# Fitting a minibinder to the ribonuclease P protein of Lactococcus

A surface that mixes exposed hydrophobic side chains with lysines and arginines poses a double problem: a binder has to cover the nonpolar patches while leaving nearby charges either paired or in water. The target here, the protein component of Lactococcus ribonuclease P, presented such a surface.

Target sequence: MALKKALRIKKKRDFDNIFSARKSTANKKFIVYEIPSQTTHFRAAVSVSKKIGNAVVRNRIKRLVRHALVPLSSELSQTDFVIICRQGVETLSFEEVQKNLAHVLKVSKIYKKV

Starting minibinder, 67 residues: SERRERVRRARALARRLLAGEEPEFNAIVRRFLRKHGMDPNDPDDVGLVREPFVMAFLMMQGVEYEQ

Structure prediction before any mutation:
């Protein structure tokens, strides 16, 4: 039982561990993927579709998403993750962003266990 | 130093990954795109996935990468 730990391997780089063994989860607005890390704070790499708008618009969405994560941080694993913003995210209010993020993060196992 | 060399190698690999020059990474990106109904022949969709995956790689190497 306890053997699946795998402790992170000390292989210096492990593409398979980052990208092939981790699940990604999506809803209509977001795709999320956990990055294995040992950190005391969560960090998110946020990517926004160029179809949504220019760099000014995309950077505003990135800030909105990062800001929406702050209130959720006590409920998240202390880890790094990728958030990919799908087309349509630009129509959401801040509350809707928080709700959609909380939903996809809970489904994805990034959510703190009990 | 050893850390400086590790960072240099990580950045060099990151450039190749972003340029689409690593077939194993490209296959992972394409699989991810298909899983989520995205188009692997659309450069915008490819970049949408490739860029944060490269950032994730740099973060694991201890290199801060911000956009």

All structures and changes in binding described here were computed, and none was measured. Each variant was made from the best design so far, called the parent, and compared with it. Mutations always refer to the binder.

## Helix 1 and the start of helix 3

The first variant combined p.Leu13Trp and p.Leu17Tyr in helix 1. Binder Leu17 rested on target Phe15, which binder Leu13 only grazed. The pair was predicted to be affinity-neutral and was not kept. The tyrosine still lay on Phe15, the tryptophan reached target Lys10, and binder Gln61 met target Ala6. These extra contacts apparently added little.

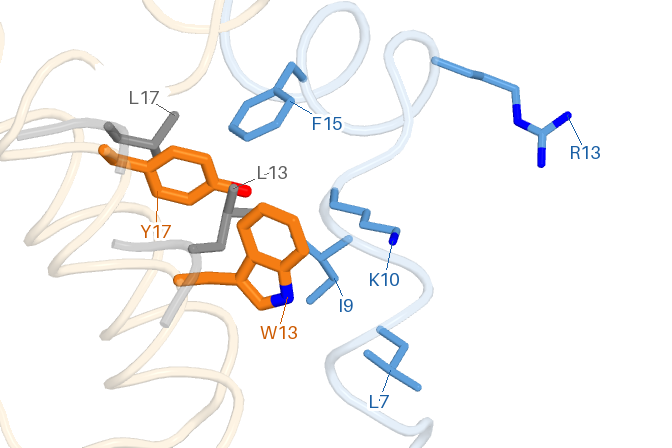
Mutations p.Leu13Trp and p.Leu17Tyr near target Lys10 and Phe15, with old side chains gray, new ones orange and target residues blue. Only one of the repeated predictions is pictured each time, with dashes for its possible hydrogen bonds; only those that persist from model to model count as bonds in the text.

Next came p.Leu48Asn and p.Gln67Tyr. In helix 3, binder Leu48 lay against target Ser47, Val48, Ser49 and Ile84, with a backbone hydrogen bond to Ser47; the binder's terminal Gln67 had no lasting partner. Relative to the parent, this variant was predicted to bind about the same, and it was set aside. The asparagine kept the backbone bond and added hydrogen bonds to target Ser47 and Ser49, while the tyrosine met target Arg43 and Arg66. These gains may have offset the packing lost on Val48 and Ile84.

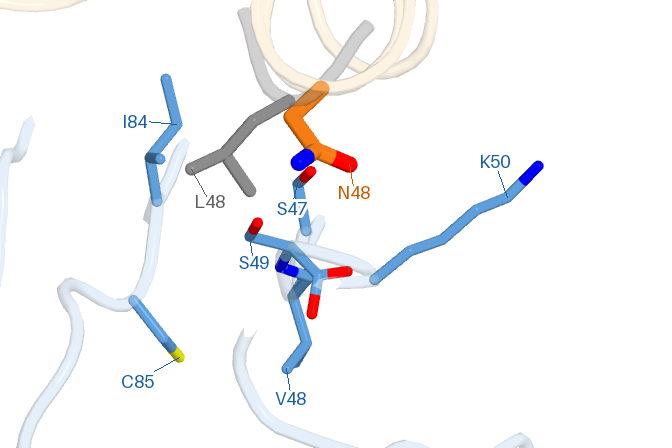
Mutation p.Leu48Asn beside target Ser47, Val48, Ser49 and Ile84.

The single mutation p.Leu48Ser replaced that same leucine. Predicted affinity went up, and this variant became the parent. The serine retained only the backbone bond to target Ser47 and packing on target Ser49. The contacts alone did not explain the gain, though a small side chain may have fitted more easily here.

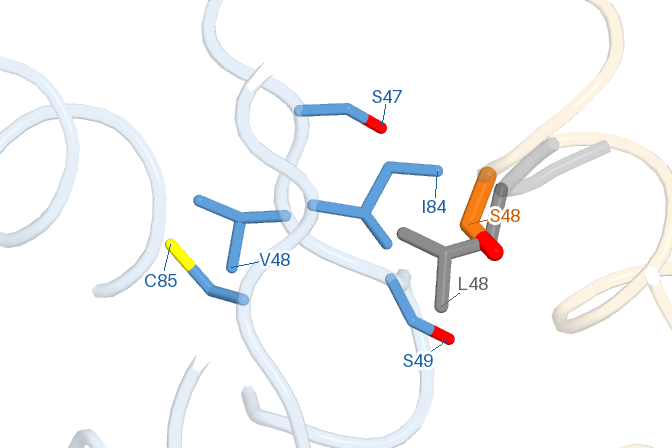
Mutation p.Leu48Ser beside target Ser47, Ser49 and Ile84.

Mutations p.Leu13Gly and p.Glu22Asp altered a leucine that now brushed target Lys11 and a loop glutamate that formed a salt bridge with it. Modelled binding was hard to distinguish from that of the parent, which stayed. The glycine had no regular contact, and the shorter aspartate lost the bridge and just skimmed target Phe15, suggesting that this bridge contributed little.

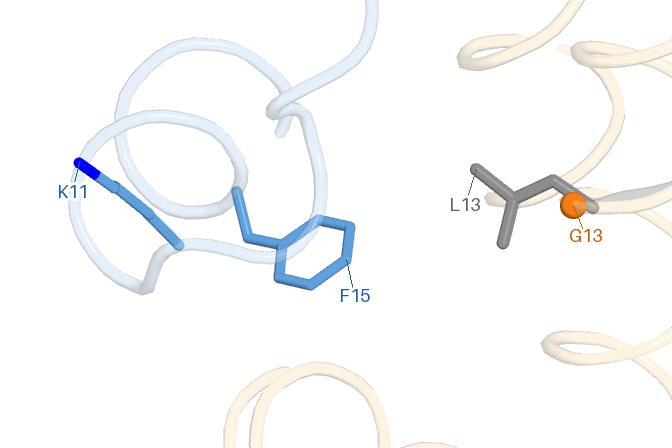
Mutation p.Leu13Gly near target Lys11 and Phe15.

## The target's sheet and its charged rim

Mutation p.Phe32Gly removed a helix 2 ring that covered target Ser24, Ile31 and Ile84, while p.Met60Glu replaced a helix 3 methionine lying on target Ile18 and Ile35. Had they gone ahead, the old parent would have been by far the better predicted binder. The glycine scarcely reached target Tyr33, and binder Lys35 lost its bond to the backbone of target Ser24. The glutamate stayed on Ile35 and paired with target Arg22. Lost hydrophobic cover probably outweighed that salt bridge, although neither mutation was tested alone.

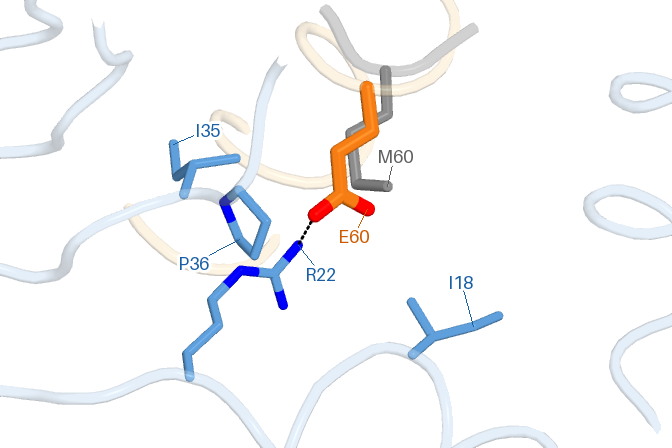
Mutation p.Met60Glu among target Ile18, Arg22 and Ile35.

Another variant joined p.Leu13Trp, at the leucine near target Lys11, to p.Met59Glu, at a helix 3 methionine resting on target Arg43 and Asp80. The combination was predicted to be strongly affinity-reducing and was dropped. The tryptophan settled on target Phe15. The glutamate formed a salt bridge with Arg43 but also sat close to the negative Asp80. Since the tryptophan had been tolerated earlier, charge repulsion and the loss of methionine were the likelier causes.

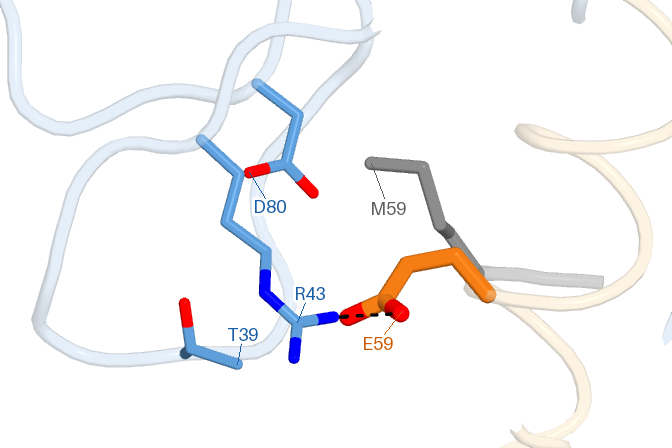
Mutation p.Met59Glu beside target Thr39, Arg43 and Asp80.

In helix 2, p.Lys35Ala and p.His36Glu changed residues that both hydrogen-bonded to target Ser24. The histidine also leaned on target Ser24 and Ile31, and its backbone bonded to target Arg86. Compared with the parent, the variant was expected to bind worse and was not retained. The glutamate preserved most of the histidine's contacts, but the alanine had no stable partner, so a weaker hold around Ser24 was a plausible cause.

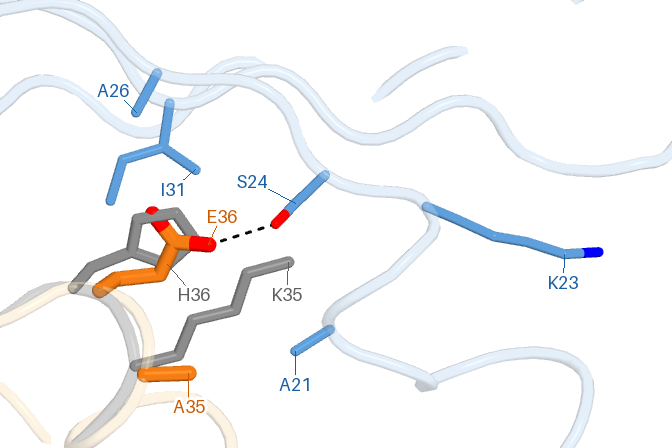
Mutations p.Lys35Ala and p.His36Glu near target Ser24, Ala26 and Ile31.

The loop mutations p.Glu22Val and p.Asp42Phe replaced acids paired with target Lys11 and Lys51, respectively. Computed affinity went down, and the parent stood. Both salt bridges vanished: the valine found no partner, and the phenylalanine only brushed Lys51. Because the Lys11 bridge had seemed dispensable earlier, the Lys51 bridge probably mattered more.

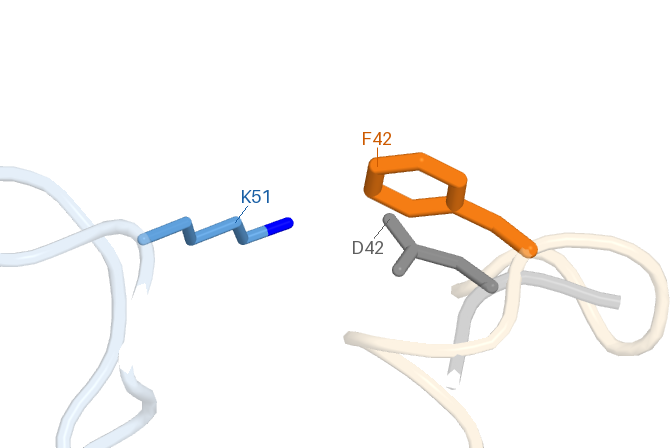
Mutation p.Asp42Phe beside target Lys51.

## The binding face of helices 2 and 3

Within helix 3, p.Pro52Asp changed a proline seated on target Ser47, Val82 and Ile84, and p.Ala56Leu enlarged an alanine on target Ile35. The variant was flagged as a looser predicted binder than the parent and was discarded. The aspartate hydrogen-bonded to Ser47 but remained against Val82 and Ile84, while the leucine spread over target Tyr33, Ile35, Phe81 and Val82. Binder Ser48 lost its contacts. A buried charge, added bulk or both may have unseated the start of the helix.

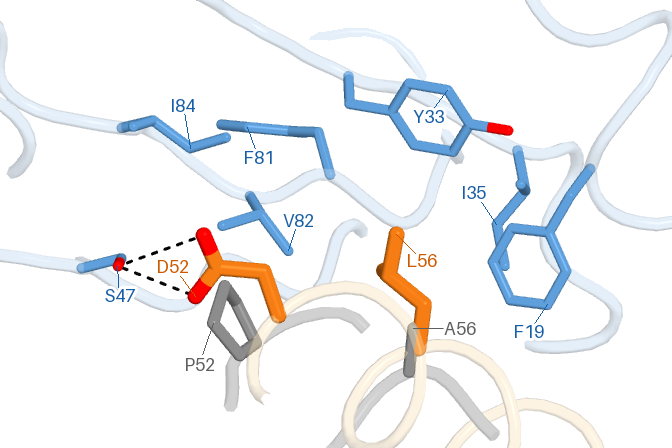
Mutations p.Pro52Asp and p.Ala56Leu over target Tyr33, Ile35, Ser47, Val82 and Ile84.

Mutations p.Glu24Tyr and p.Phe53Asn replaced a helix 2 glutamate lying along target Lys12 and a helix 3 ring resting on target Phe19. Adopting them would have left predicted binding far below the parent's, so they were rejected. The variant could not be placed reliably on the target, leaving its contacts unknown. Loss of the aromatic pairing with Phe19 was one possible explanation.

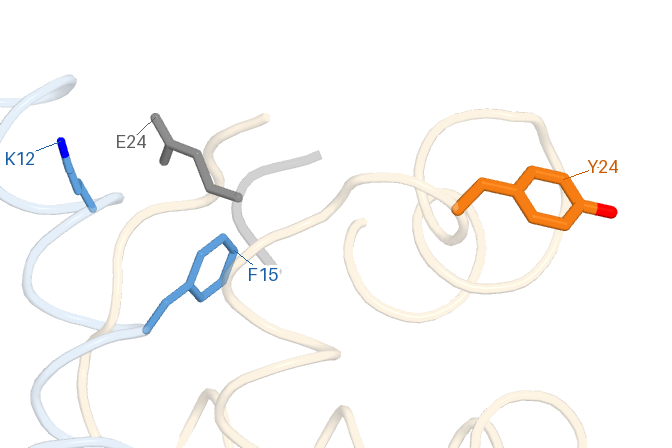
Mutation p.Glu24Tyr near target Lys12 and Phe15, with the variant laid onto the parent's pose.

At opposite ends of helix 3, p.Asp44Gln neutralized an acid lying against target Lys50 and Lys51, and p.Met60Phe replaced the methionine on target Ile18 and Ile35. The pair was modelled as affinity-reducing and was not kept. The glutamine still touched both lysines; the phenylalanine kept Ile18 but exchanged Ile35 for target Asp14. Weaker attraction to the lysines or a poorer fit of the rigid ring could have been responsible.

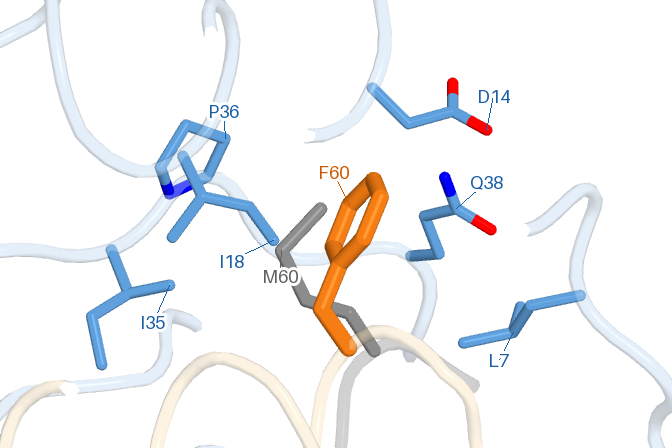
Mutation p.Met60Phe near target Asp14, Ile18 and Ile35.

Mutation p.Leu13Phe revisited the leucine near target Lys11, alongside p.Phe32Met at the ring covering target Ser24, Ile31 and Ile84. Relative to the parent, the variant was predicted to bind better, and both mutations were carried forward. The new phenylalanine lay on target Phe15 and the methionine on target Tyr33. Binder His36 switched its hydrogen bond from Ser24 to Tyr33, binder Lys35 lost its bond to the Ser24 backbone, and binder Phe53 gained target Ile35 and Val82. A flexible hydrophobic chain may have let this face settle, though either mutation could have supplied the gain.

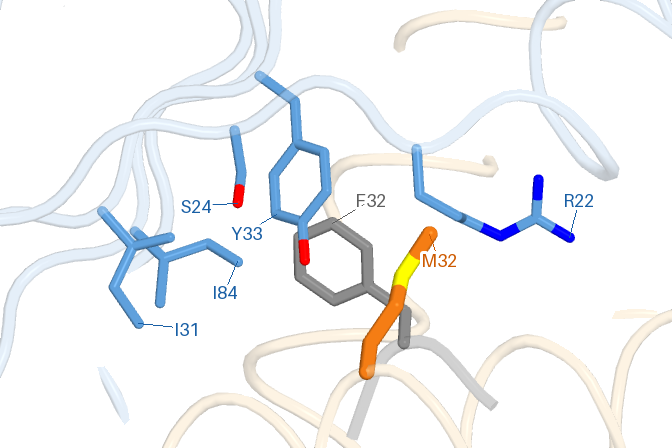
Mutation p.Phe32Met among target Ser24, Ile31, Tyr33 and Ile84.

Mutation p.Asp42Glu lengthened the acid paired with target Lys51, and p.Ala56Phe enlarged an alanine now only lightly touching target Ile18, Ala45 and Val82. Predicted affinity fell, and the parent was retained. The glutamate lost the salt bridge, while the ring pressed on a broad stretch of target sheet including Ile35, Arg43, Ala45 and Val82. The lost bridge or crowding may have outweighed this wider contact.

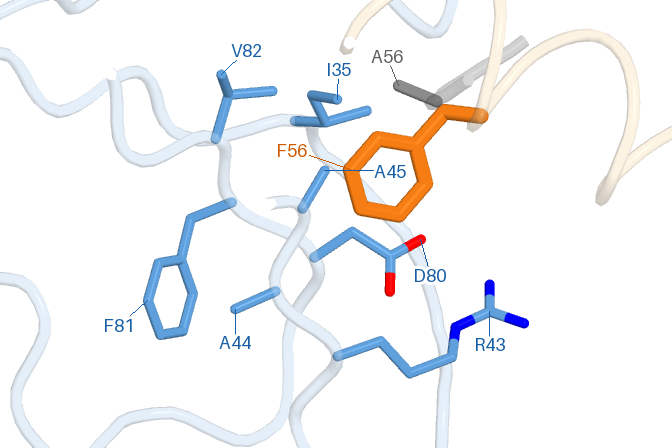
Mutation p.Ala56Phe against target Ile35, Arg43, Ala45, Asp80 and Val82.

Mutations p.Ser48Ala and p.Pro52Met changed the serine at target Ser47 and Ser49 and the proline now on target Ser47 and Val82. The variant was flagged as a tighter predicted binder and became the parent. The alanine stayed on Ser49 without the backbone bond to Ser47, and the methionine reached target Tyr33, Val82 and Ile84. The binder shifted, gaining contacts with target Ile9, Lys12 and Phe15, while its Phe53 left target Ile35 and Val82 and its His36 lost the bond to Tyr33. Fuller hydrophobic cover of the sheet was a plausible reason, but the mutations' effects could not be separated.

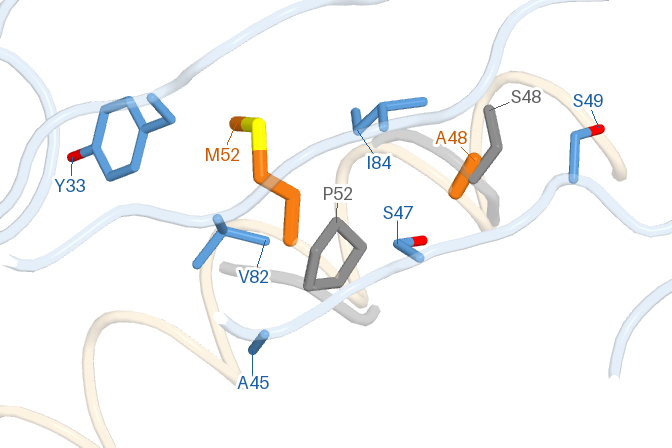
Mutations p.Ser48Ala and p.Pro52Met near target Tyr33, Ser47, Ser49, Val82 and Ile84.

## The flanking loops and the start of helix 2

Mutation p.Glu22Met changed the loop glutamate, now against target Phe15, and p.Phe25Val shrank a helix 2 residue spanning target Phe15 and Phe19. Had they gone ahead, the parent would have been roughly matched in predicted binding, so it stayed. The methionine made no persistent contact, and the valine kept only Phe15. Binder Phe13 moved onto Phe19, perhaps compensating.

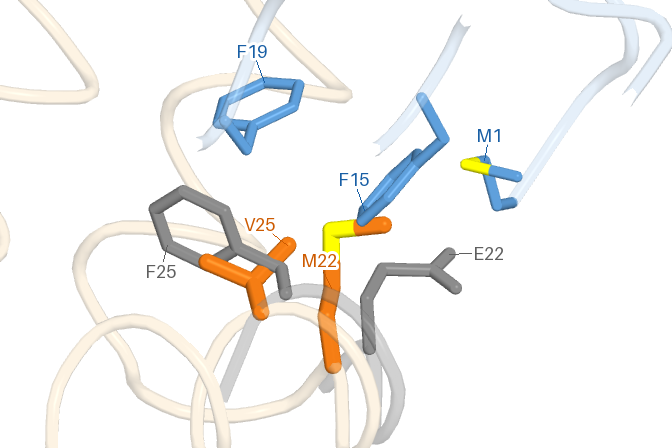
Mutations p.Glu22Met and p.Phe25Val near target Phe15 and Phe19.

Mutation p.Glu64Pro replaced a tail glutamate that had initially paired with target Arg43 but no longer had a regular partner. It was predicted to be affinity-neutral and was not adopted. The proline also stayed clear of the target, which probably explained the lack of effect.

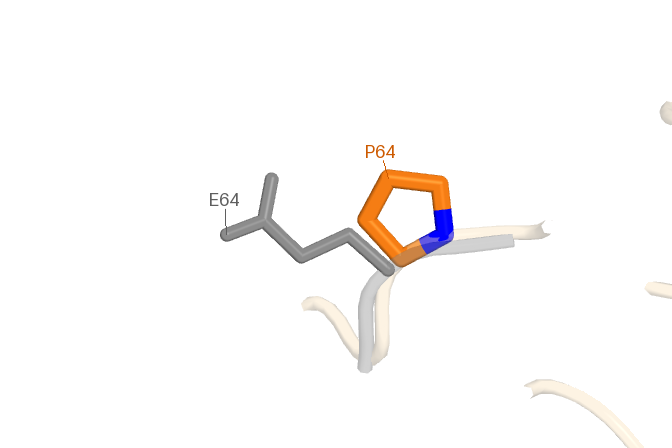
Mutation p.Glu64Pro, with no target residue near enough to draw.

## The whole interface

The best design carried p.Leu13Phe, p.Phe32Met, p.Leu48Ala (by way of serine) and p.Pro52Met. It was predicted to bind far better than the starting design, with a confidently modelled interface.

Final sequence: SERRERVRRARAFARRLLAGEEPEFNAIVRRMLRKHGMDPNDPDDVGAVREMFVMAFLMMQGVEYEQ

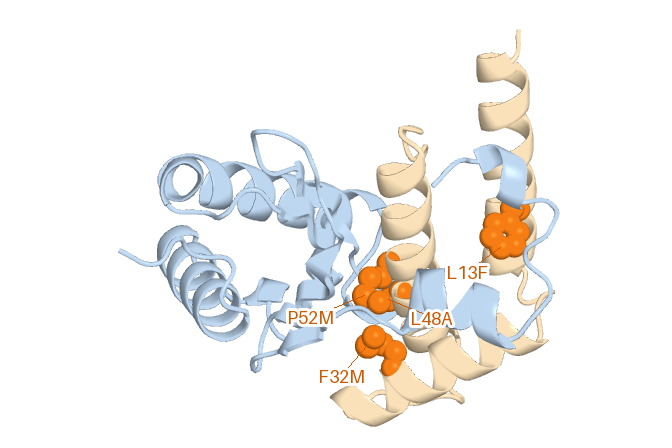
The final complex, with the target pale blue, the binder pale orange and side chains that differ from the start as orange spheres.

The predictions favored flexible hydrophobic side chains over the target's sheet, with methionines at binder positions 32, 52, 59 and 60, and small residues at 48 and 56. The favored design covered target Phe15 and Phe19 with nonpolar residues including binder Phe13, Ile28 and Phe53. At the rim, it kept binder Lys35 and His36 at target Ser24, and binder Asp42, Asp44 and Asp45 around target Lys51. Binder positions 13, 17, 22, 25 and 64 appeared more tolerant.

The predictions disfavored variants with glycine at binder position 32, asparagine at 53, acids at 52, 59 or 60, bulk at 56, a ring at 60, or a lost bridge from position 42 to target Lys51. Most of these preferences were inferred from paired mutations; only the benefit of replacing binder Leu48 with the smaller serine was isolated.